A methionine on a strand, with two more close by, gives this site on a copper-binding protein from Polynucleobacter an oily patch among charged and polar neighbors. The binder is a nanobody.

Target sequence: MKKIITLMMCLVSFAVGATEWTKGEIRRVDAENKKVTIKHEEIKSLDMAPMSMVFNVETTEVLKGVNPGDQVEFVAEQKGTKLFAKQLRKIP

Starting nanobody: QVQLVETGGGLVQPGGSLRLSCAASGFISGSAQDGWARQVPGKGLEWVSRIYSDGSTKYQDSVKGRFTISRDNAKSTVYLQMNSLKPEDTAVYYCAKLLVSDSGSRLLWGQGTQVTVSS

Backbone model:
Amino acid sequence: MKKIITLMMCLVSFAVGATEWTKGEIRRVDAENKKVTIKHEEIKSLDMAPMSMVFNVETTEVLKGVNPGDQVEFVAEQKGTKLFAKQLRKIP
Amino acid sequence: QVQLVETGGGLVQPGGSLRLSCAASGFISGSAQDGWARQVPGKGLEWVSRIYSDGSTKYQDSVKGRFTISRDNAKSTVYLQMNSLKPEDTAVYYCAKLLVSDSGSRLLWGQGTQVTVSS
């Protein structure tokens, strides 16, 4: 099964593909430090198993209206060694 | 800062074997997921194999039965035994370690080691 990786470069090549939305549940929101803890399903583009992890966000705008317990979809992105939730949206 | 260094790459004939090692330059107390990915010429990065904290493993279909991932947690080292190599396995191989902590999760990548399978 071919996986499409849309992660930014860490001196590795890029993959062509559509935006990957990953499902998860918000466990903690730390807007002051621009962090969010998500219990997420598999992140195929990063070959990452389901788990709970702390993601960075670029701006607090990403976390607006987001609360613990929310079911979400998000776009994971790697910048350097750090992991980001680049986009995040609630799902019913 | 901890860095990952891959070794064991090289030139090998079809049907040959190589063993890749990925060692951390400093201490890592543990990781949630270790793995290998490869950059095939002209294509994007693709995963090859993973090993999880519980010891379970996963392989890309094209390498299943030929490649074996293992690790030595005391040495913060992960290995990839590659048998029955094919020209299509030619790539730069990168190891990765996923570190999870309260202050943020980090995905560490090595600098890569070239594997070339050619007559």
């Amino acid at each position: 099964m071919k996986k499409i990786i849309t992660l930014m470069m860490c001196l590795v090549s890029f993959a062509v593909g559509a935006t990957e939305w990953t499902k998860g549940e918000i466990r903690r929101v730390d807007a002051e430090n621009k962090k969010v803890t998500i219990k997420h399903e598999e992140i195929k583009s990063l070959d990452m198993a389901p788990m709970s992890m702390v993601f960075n966000v670029e701006t607090t705008e990403v976390l607006k209206g987001v609360n613990p317990g929310d079911q979400v979809e998000f776009v994971a992105e790697q910048k350097g060694t750090k992991l980001f939730a680049k986009q995040l949206r609630k799902i019913p | 800062q901890v860095q990952l260094v891959e070794t064991g790459g090289g030139l090998v004939q079809p049907g040959g074997s190589l063993r890749l090692s990925c060692a951390a330059s400093g201490f890592i107390s543990g990781s949630a997921q270790d793995g290998w990915a490869r950059q095939v010429p002209g294509k994007g990065l693709e995963w090859v194999s993973r090993i999880y904290s519980d010891g379970s493993t996963k392989y890309q279909d094209s390498v299943k039965g030929r490649f074996t991932i293992s690790r030595d947690n005391a040495k913060s080292t992960v290995y990839l035994q590659m048998n029955s190599l094919k020209p299509e396995d030619t790539a730069v191989y990168y190891c990765a370690k996923l570190l999870v902590s309260d202050s943020g999760s980090r995905l560490l990548w090595g600098q890569g080691t070239q594997v070339t399978v050619s007559s």

All structures and binding effects here are model predictions, so experiments might show something different. Numbering is sequential along each chain, not by an antibody scheme.

At the start, the binder's CDR3 loop covers target M48, M51 and M53, while CDR1 and CDR2 meet target D47 and A49. Each trial mutates the parent sequence, meaning the best binder so far.

## Trial 1: Changes across two loops

Q: What does Y52R+L98F+L107I do?

A: Predicted binding is reduced. The pose shifts, R52 in CDR2 adds a hydrogen bond to the target's P50 backbone, and I107 in CDR3 trades a hydrogen bond with target Q78 for contact with L83. Also in CDR3, F98 touches only M48 of the three target methionines that leucine covers. That loss may matter, but the three mutations cannot be separated.

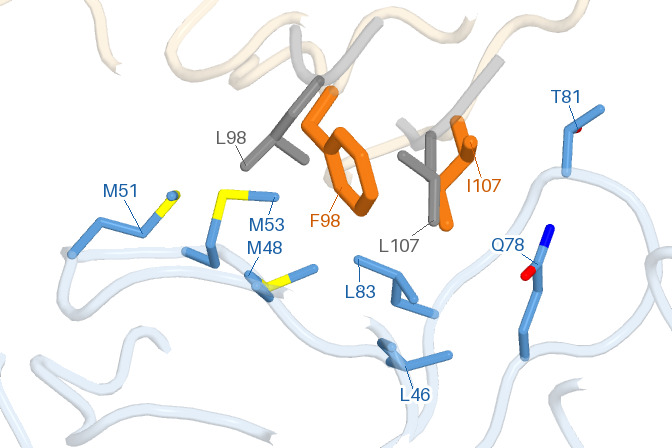
L107I and L98F near target M48, M51, M53 and Q78, with old side chains gray, new ones orange and target residues blue. Here and below, any dashes link polar atoms that lie close in one sampled model; the text goes by what most predictions agree on, which may be fewer bonds.

## Trial 2: Asparagine at 98

Q: How does L98N fare?

A: Computed binding goes down sharply, and the binder has no reliable pose. Leucine lies against three target methionines, which probably cannot repay a polar amide for the hydrogen bonds it gives up with water.

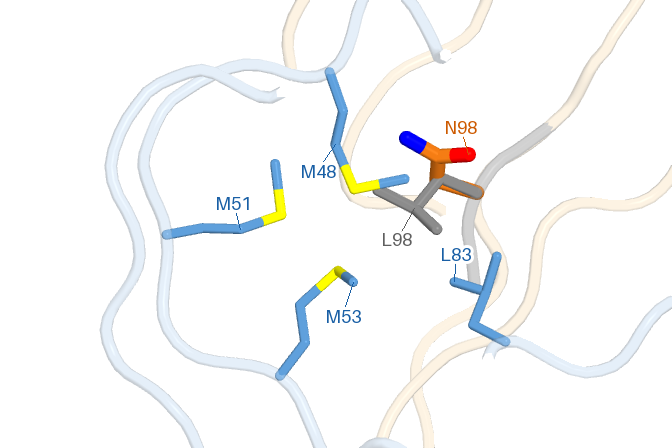
L98N laid onto the parent's pose, beside target M48, M51, M53 and L83.

## Trial 3: Aspartate at 104

Q: What comes of G104D in CDR3?

A: It is predicted to improve binding. Glycine only grazes target V54, whereas aspartate forms a salt bridge with target K35, the likely source of the gain. G104D joins the parent sequence.

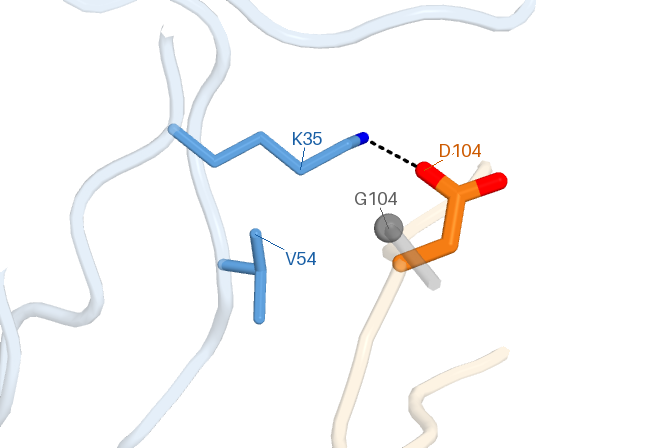
G104D with target K35 and V54.

## Trial 4: Two phenylalanines

Q: What happens with L98F+L107F?

A: Predicted binding is essentially unchanged, so the parent stays. Both rings reach target L83, and this time F98 meets all three methionines. However, position 107 loses its backbone hydrogen bond to target Q78, and the salt bridge to target D47 passes from binder R50 to K58. Gains and losses may cancel.

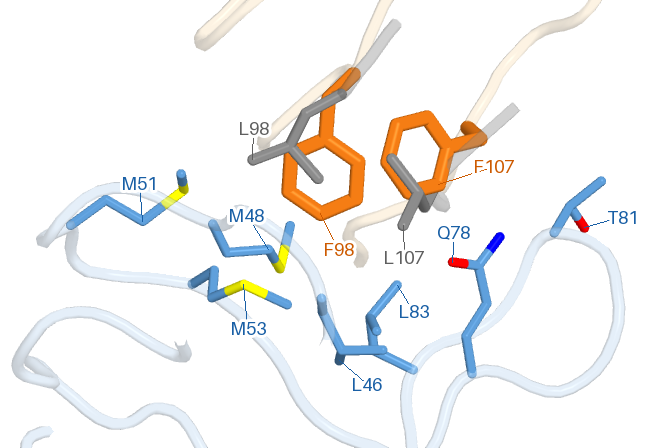
L107F and L98F among target M48, M51, M53, Q78 and L83.

## Trial 5: Reversing a charge

Q: What is the effect of R106E in CDR3?

A: Computed binding holds about level, and the mutation is not kept. Glutamate preserves arginine's hydrogen bond to target T81, and both it and binder D104 form salt bridges with target K82. The cost of taking charges out of water may offset those pairs.

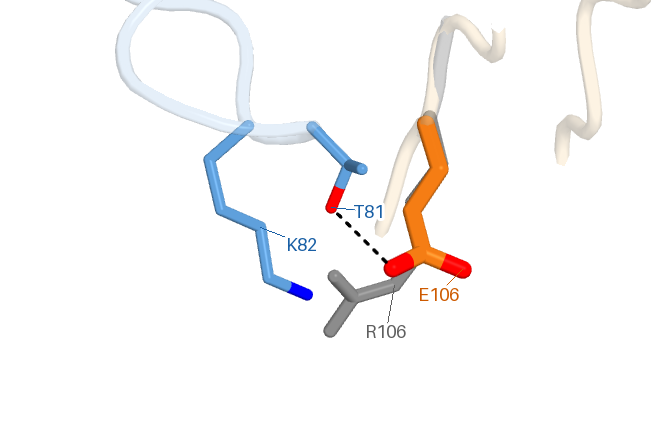
R106E beside target T81 and K82.

## Trial 6: Tyrosine at 103

Q: How does the binder respond to S103Y in CDR3?

A: Predicted binding is about the same, and the parent stands. Serine skims target K35 and V54. Tyrosine hydrogen-bonds to K35 through its own backbone, so the ring itself appears to add little.

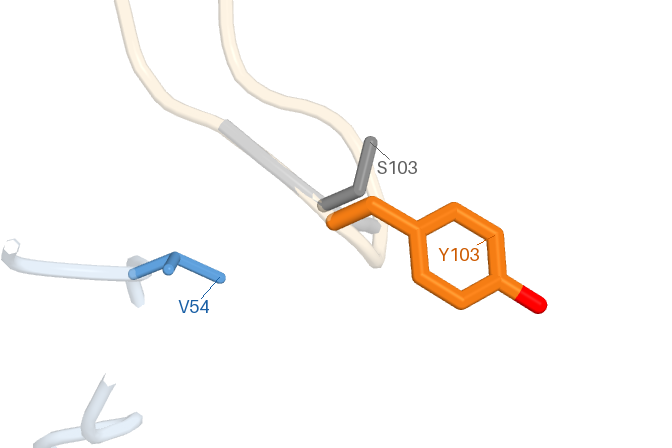
S103Y near target V54.

## Trial 7: Three charged positions

Q: What does R50K+D104I+R106W do?

A: The modelled interface deteriorates badly, leaving no dependable pose. In the parent, binder R50 and D104 form salt bridges with target D47 and K35, and binder R106 hydrogen-bonds to target T81. Isoleucine cannot keep a salt bridge, but any of the three mutations could contribute.

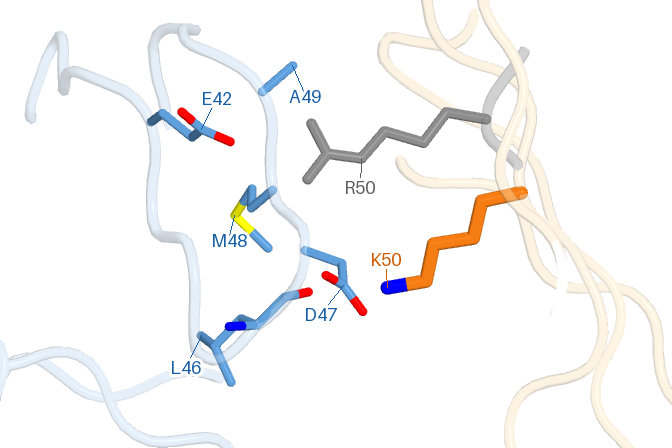
R50K with target E42, D47 and A49.

## Trial 8: Branched side chains in CDR3

Q: Where does S105L+L107I lead?

A: It is predicted to impair binding severely, and no trustworthy pose emerges. The parent's S105 sits against target M53 and hydrogen-bonds to the V54 backbone. Leucine lacks the hydroxyl and may be too large, though L107I could also disturb the bonds to target Q78 and T81.

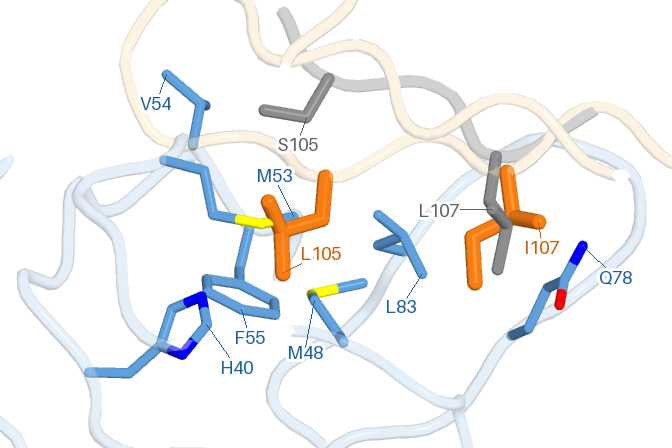
S105L and L107I laid onto the parent's pose, near target M53, V54, Q78 and L83.

## Trial 9: Adding a CDR1 change

Q: What does G30S+S103Y+R106E yield?

A: Predicted binding is roughly unchanged, and nothing carries forward. Binder position 30 makes no lasting contact before or after, and Y103 only brushes the target. E106 again pairs with target K82 without a net benefit.

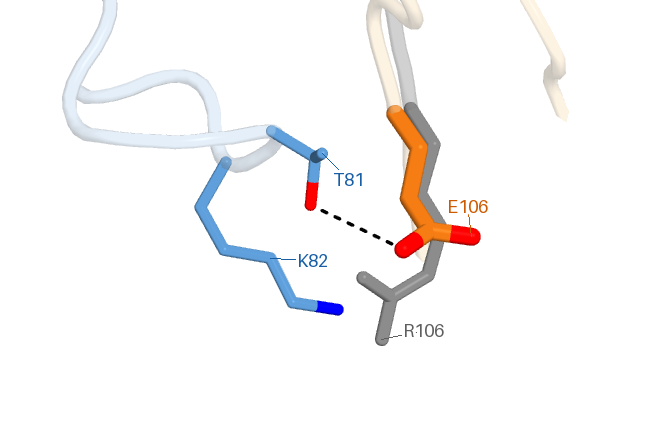
R106E alongside target T81 and K82.

## Trial 10: Neighbors 105 and 106

Q: How does S105F+R106K turn out?

A: Computed binding goes down steeply, with no reliable pose to inspect. Since position 106 tolerates even a charge reversal, suspicion falls on the ring that replaces serine beside target M53 and V54, although it is not tested alone.

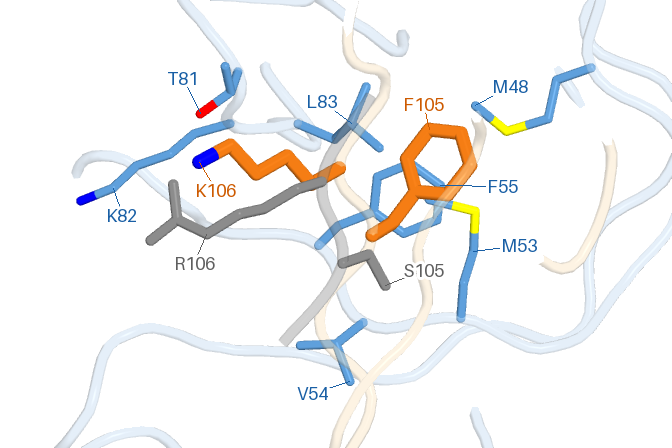
S105F and R106K laid onto the parent's pose, near target M53, V54, T81 and K82.

## Trial 11: Isoleucine and tryptophan

Q: What about L98I+S105W?

A: The pair is predicted to diminish binding greatly, and the binder cannot be placed with confidence. Isoleucine's branching may fit the target methionines poorly. Still, all three variants with a bulky residue at 105 lose their pose, which suggests little room beside the target's V54 backbone.

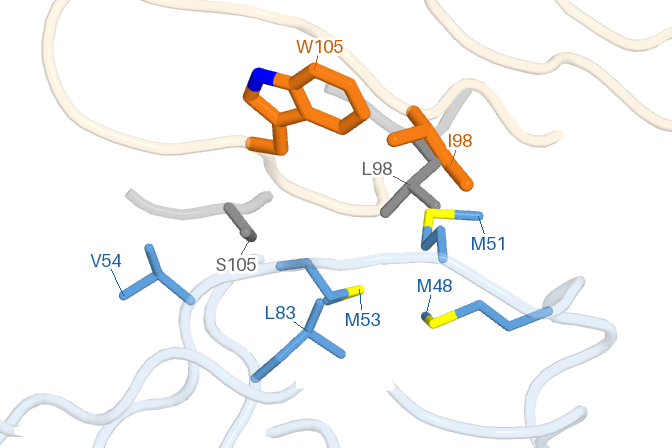
S105W and L98I laid onto the parent's pose, with target M48, M51, M53 and V54.

## Trial 12: A ring in CDR1

Q: What follows from Q33Y+R106E?

A: Predicted binding is reduced. Binder Q33 hydrogen-bonds to the backbone of target D47 and A49, while tyrosine makes only glancing contacts. R106E is neutral alone, so losing the glutamine's bonds is the likely cause.

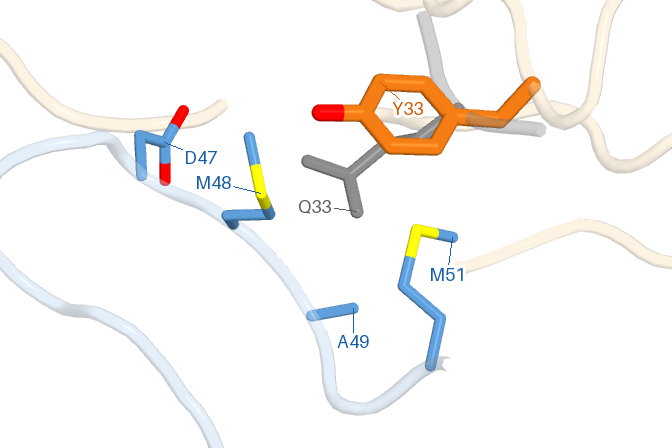
Q33Y beside target D47, M48, A49 and M51.

## Trial 13: Three CDR3 mutations

Q: How does V100L+S103Y+R106E fare?

A: The modelled interface improves, and all three enter the parent sequence. L100 rests on target M53 as valine does, the Y103 backbone bonds to target K35, and binder E106 and D104 pair with target K82. S103Y and R106E are each neutral alone, which points to leucine fitting better against the methionine, though it may need their help.

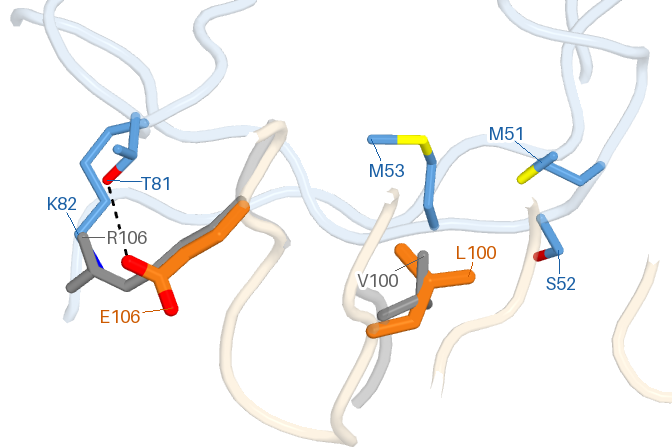
R106E and V100L with target M51, M53, T81 and K82.

## Trial 14: Charges at 102 and 103

Q: What does D102K+Y103E do to CDR3?

A: It is predicted to impair binding. Binder position 102 stays at the fringe of target R28 and V54, now with a positive charge. E103 keeps the backbone bond to target K35 but lies near target D30, so repulsion between like charges may contribute.

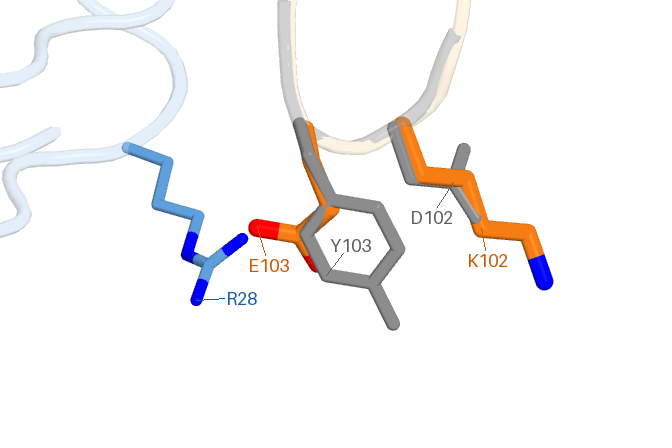
Y103E and D102K near target R28.

## Trial 15: Phenylalanine at 100

Q: What is the result of L100F?

A: Predicted binding is greatly reduced. The ring contacts target M53 just as leucine does, while binder Y103 loses its backbone bond to target K35. The extra bulk may distort the loop, but the contacts hardly explain so large a drop.

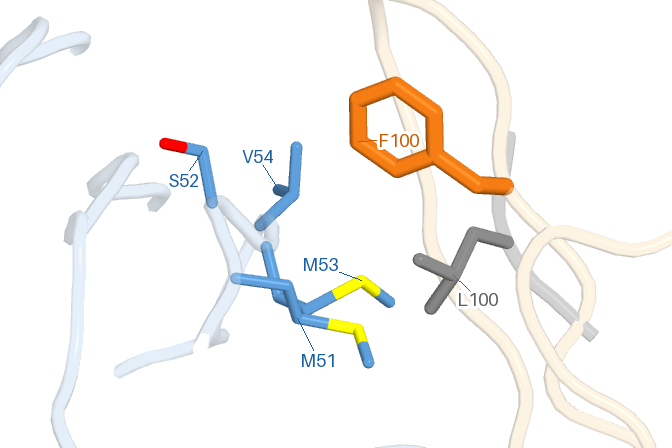
L100F beside target M51, S52, M53 and V54.

## Trial 16: CDR1 and CDR2 together

Q: What happens with I28T+Y52I?

A: Computed binding goes up, and both join the parent sequence. Binder position 28 has no stable contact either way, and I52 only grazes target A49, where tyrosine rests against it. The pose shifts, bringing binder framework residue W47 onto target L46 and binder K58 into a salt bridge with target E42. The benefit may therefore be indirect, and neither mutation can be credited alone.

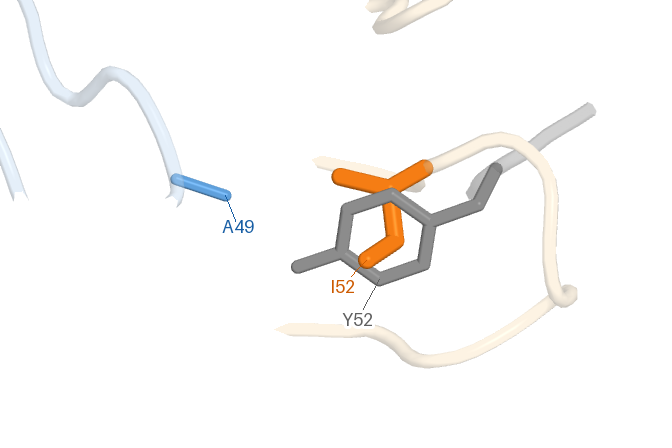
Y52I next to target A49.

## Trial 17: Methionine at 98

Q: How does L98M compare?

A: The modelled interface deteriorates sharply, so leucine stays. Methionine keeps contact with target M48 and M53 but exchanges M51 for L83. That modest change does not fully explain the drop, though it suggests that shape matters here as well as hydrophobicity.

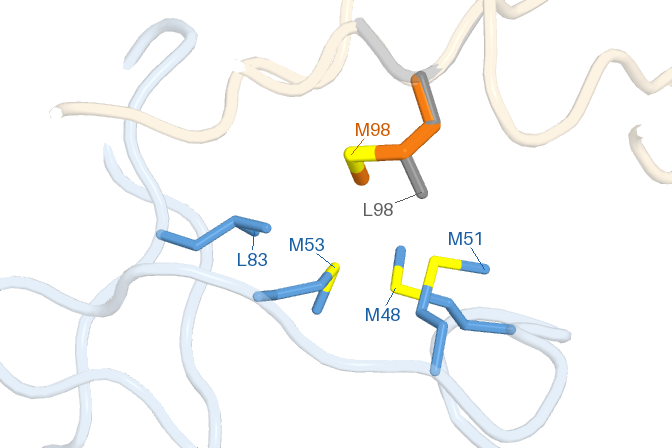
L98M with the old binder laid onto the new pose, among target M48, M51, M53 and L83.

## What this target wants

The best design comes from trial 16 and carries I28T+Y52I+V100L+S103Y+G104D+R106E. Its predicted binding is greatly improved over the start, and its interface is modelled with confidence.

Final nanobody: QVQLVETGGGLVQPGGSLRLSCAASGFTSGSAQDGWARQVPGKGLEWVSRIISDGSTKYQDSVKGRFTISRDNAKSTVYLQMNSLKPEDTAVYYCAKLLLSDYDSELLWGQGTQVTVSS

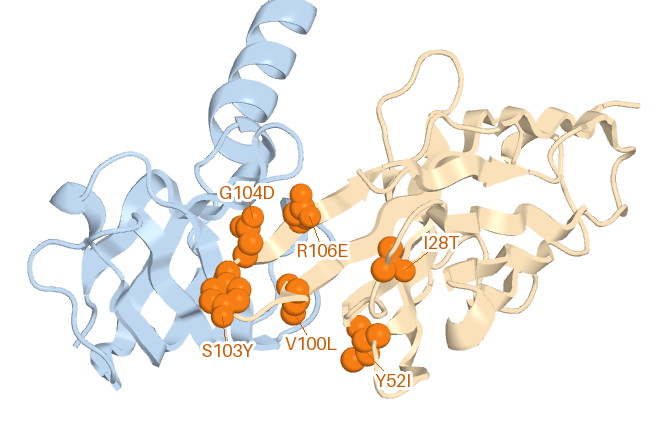
The final complex, with the target pale blue, the binder pale orange and side chains that differ from the start as orange spheres.

The predictions favor medium-sized hydrophobic side chains over the target's methionines, with leucine at both binder positions 98 and 100. They argue against asparagine or methionine at 98 and phenylalanine at 100, and variants with phenylalanine at 98 bring no gain.

Around that patch, they favor polar side chains that reach the target's backbone: binder Q33 for target D47 and A49, and the small binder S105 for target V54. Bulky replacements at either position are best avoided. Binder L107 adds backbone hydrogen bonds to target Q78 and T81.

The favored charges are complementary, with binder D104 facing target K35 and K82, and binder R50 and K58 facing the target's acidic pair, D47 and E42. An acid at binder position 103, near target D30, looks unwelcome. An extra salt bridge does not by itself guarantee better predicted binding, as R106E shows.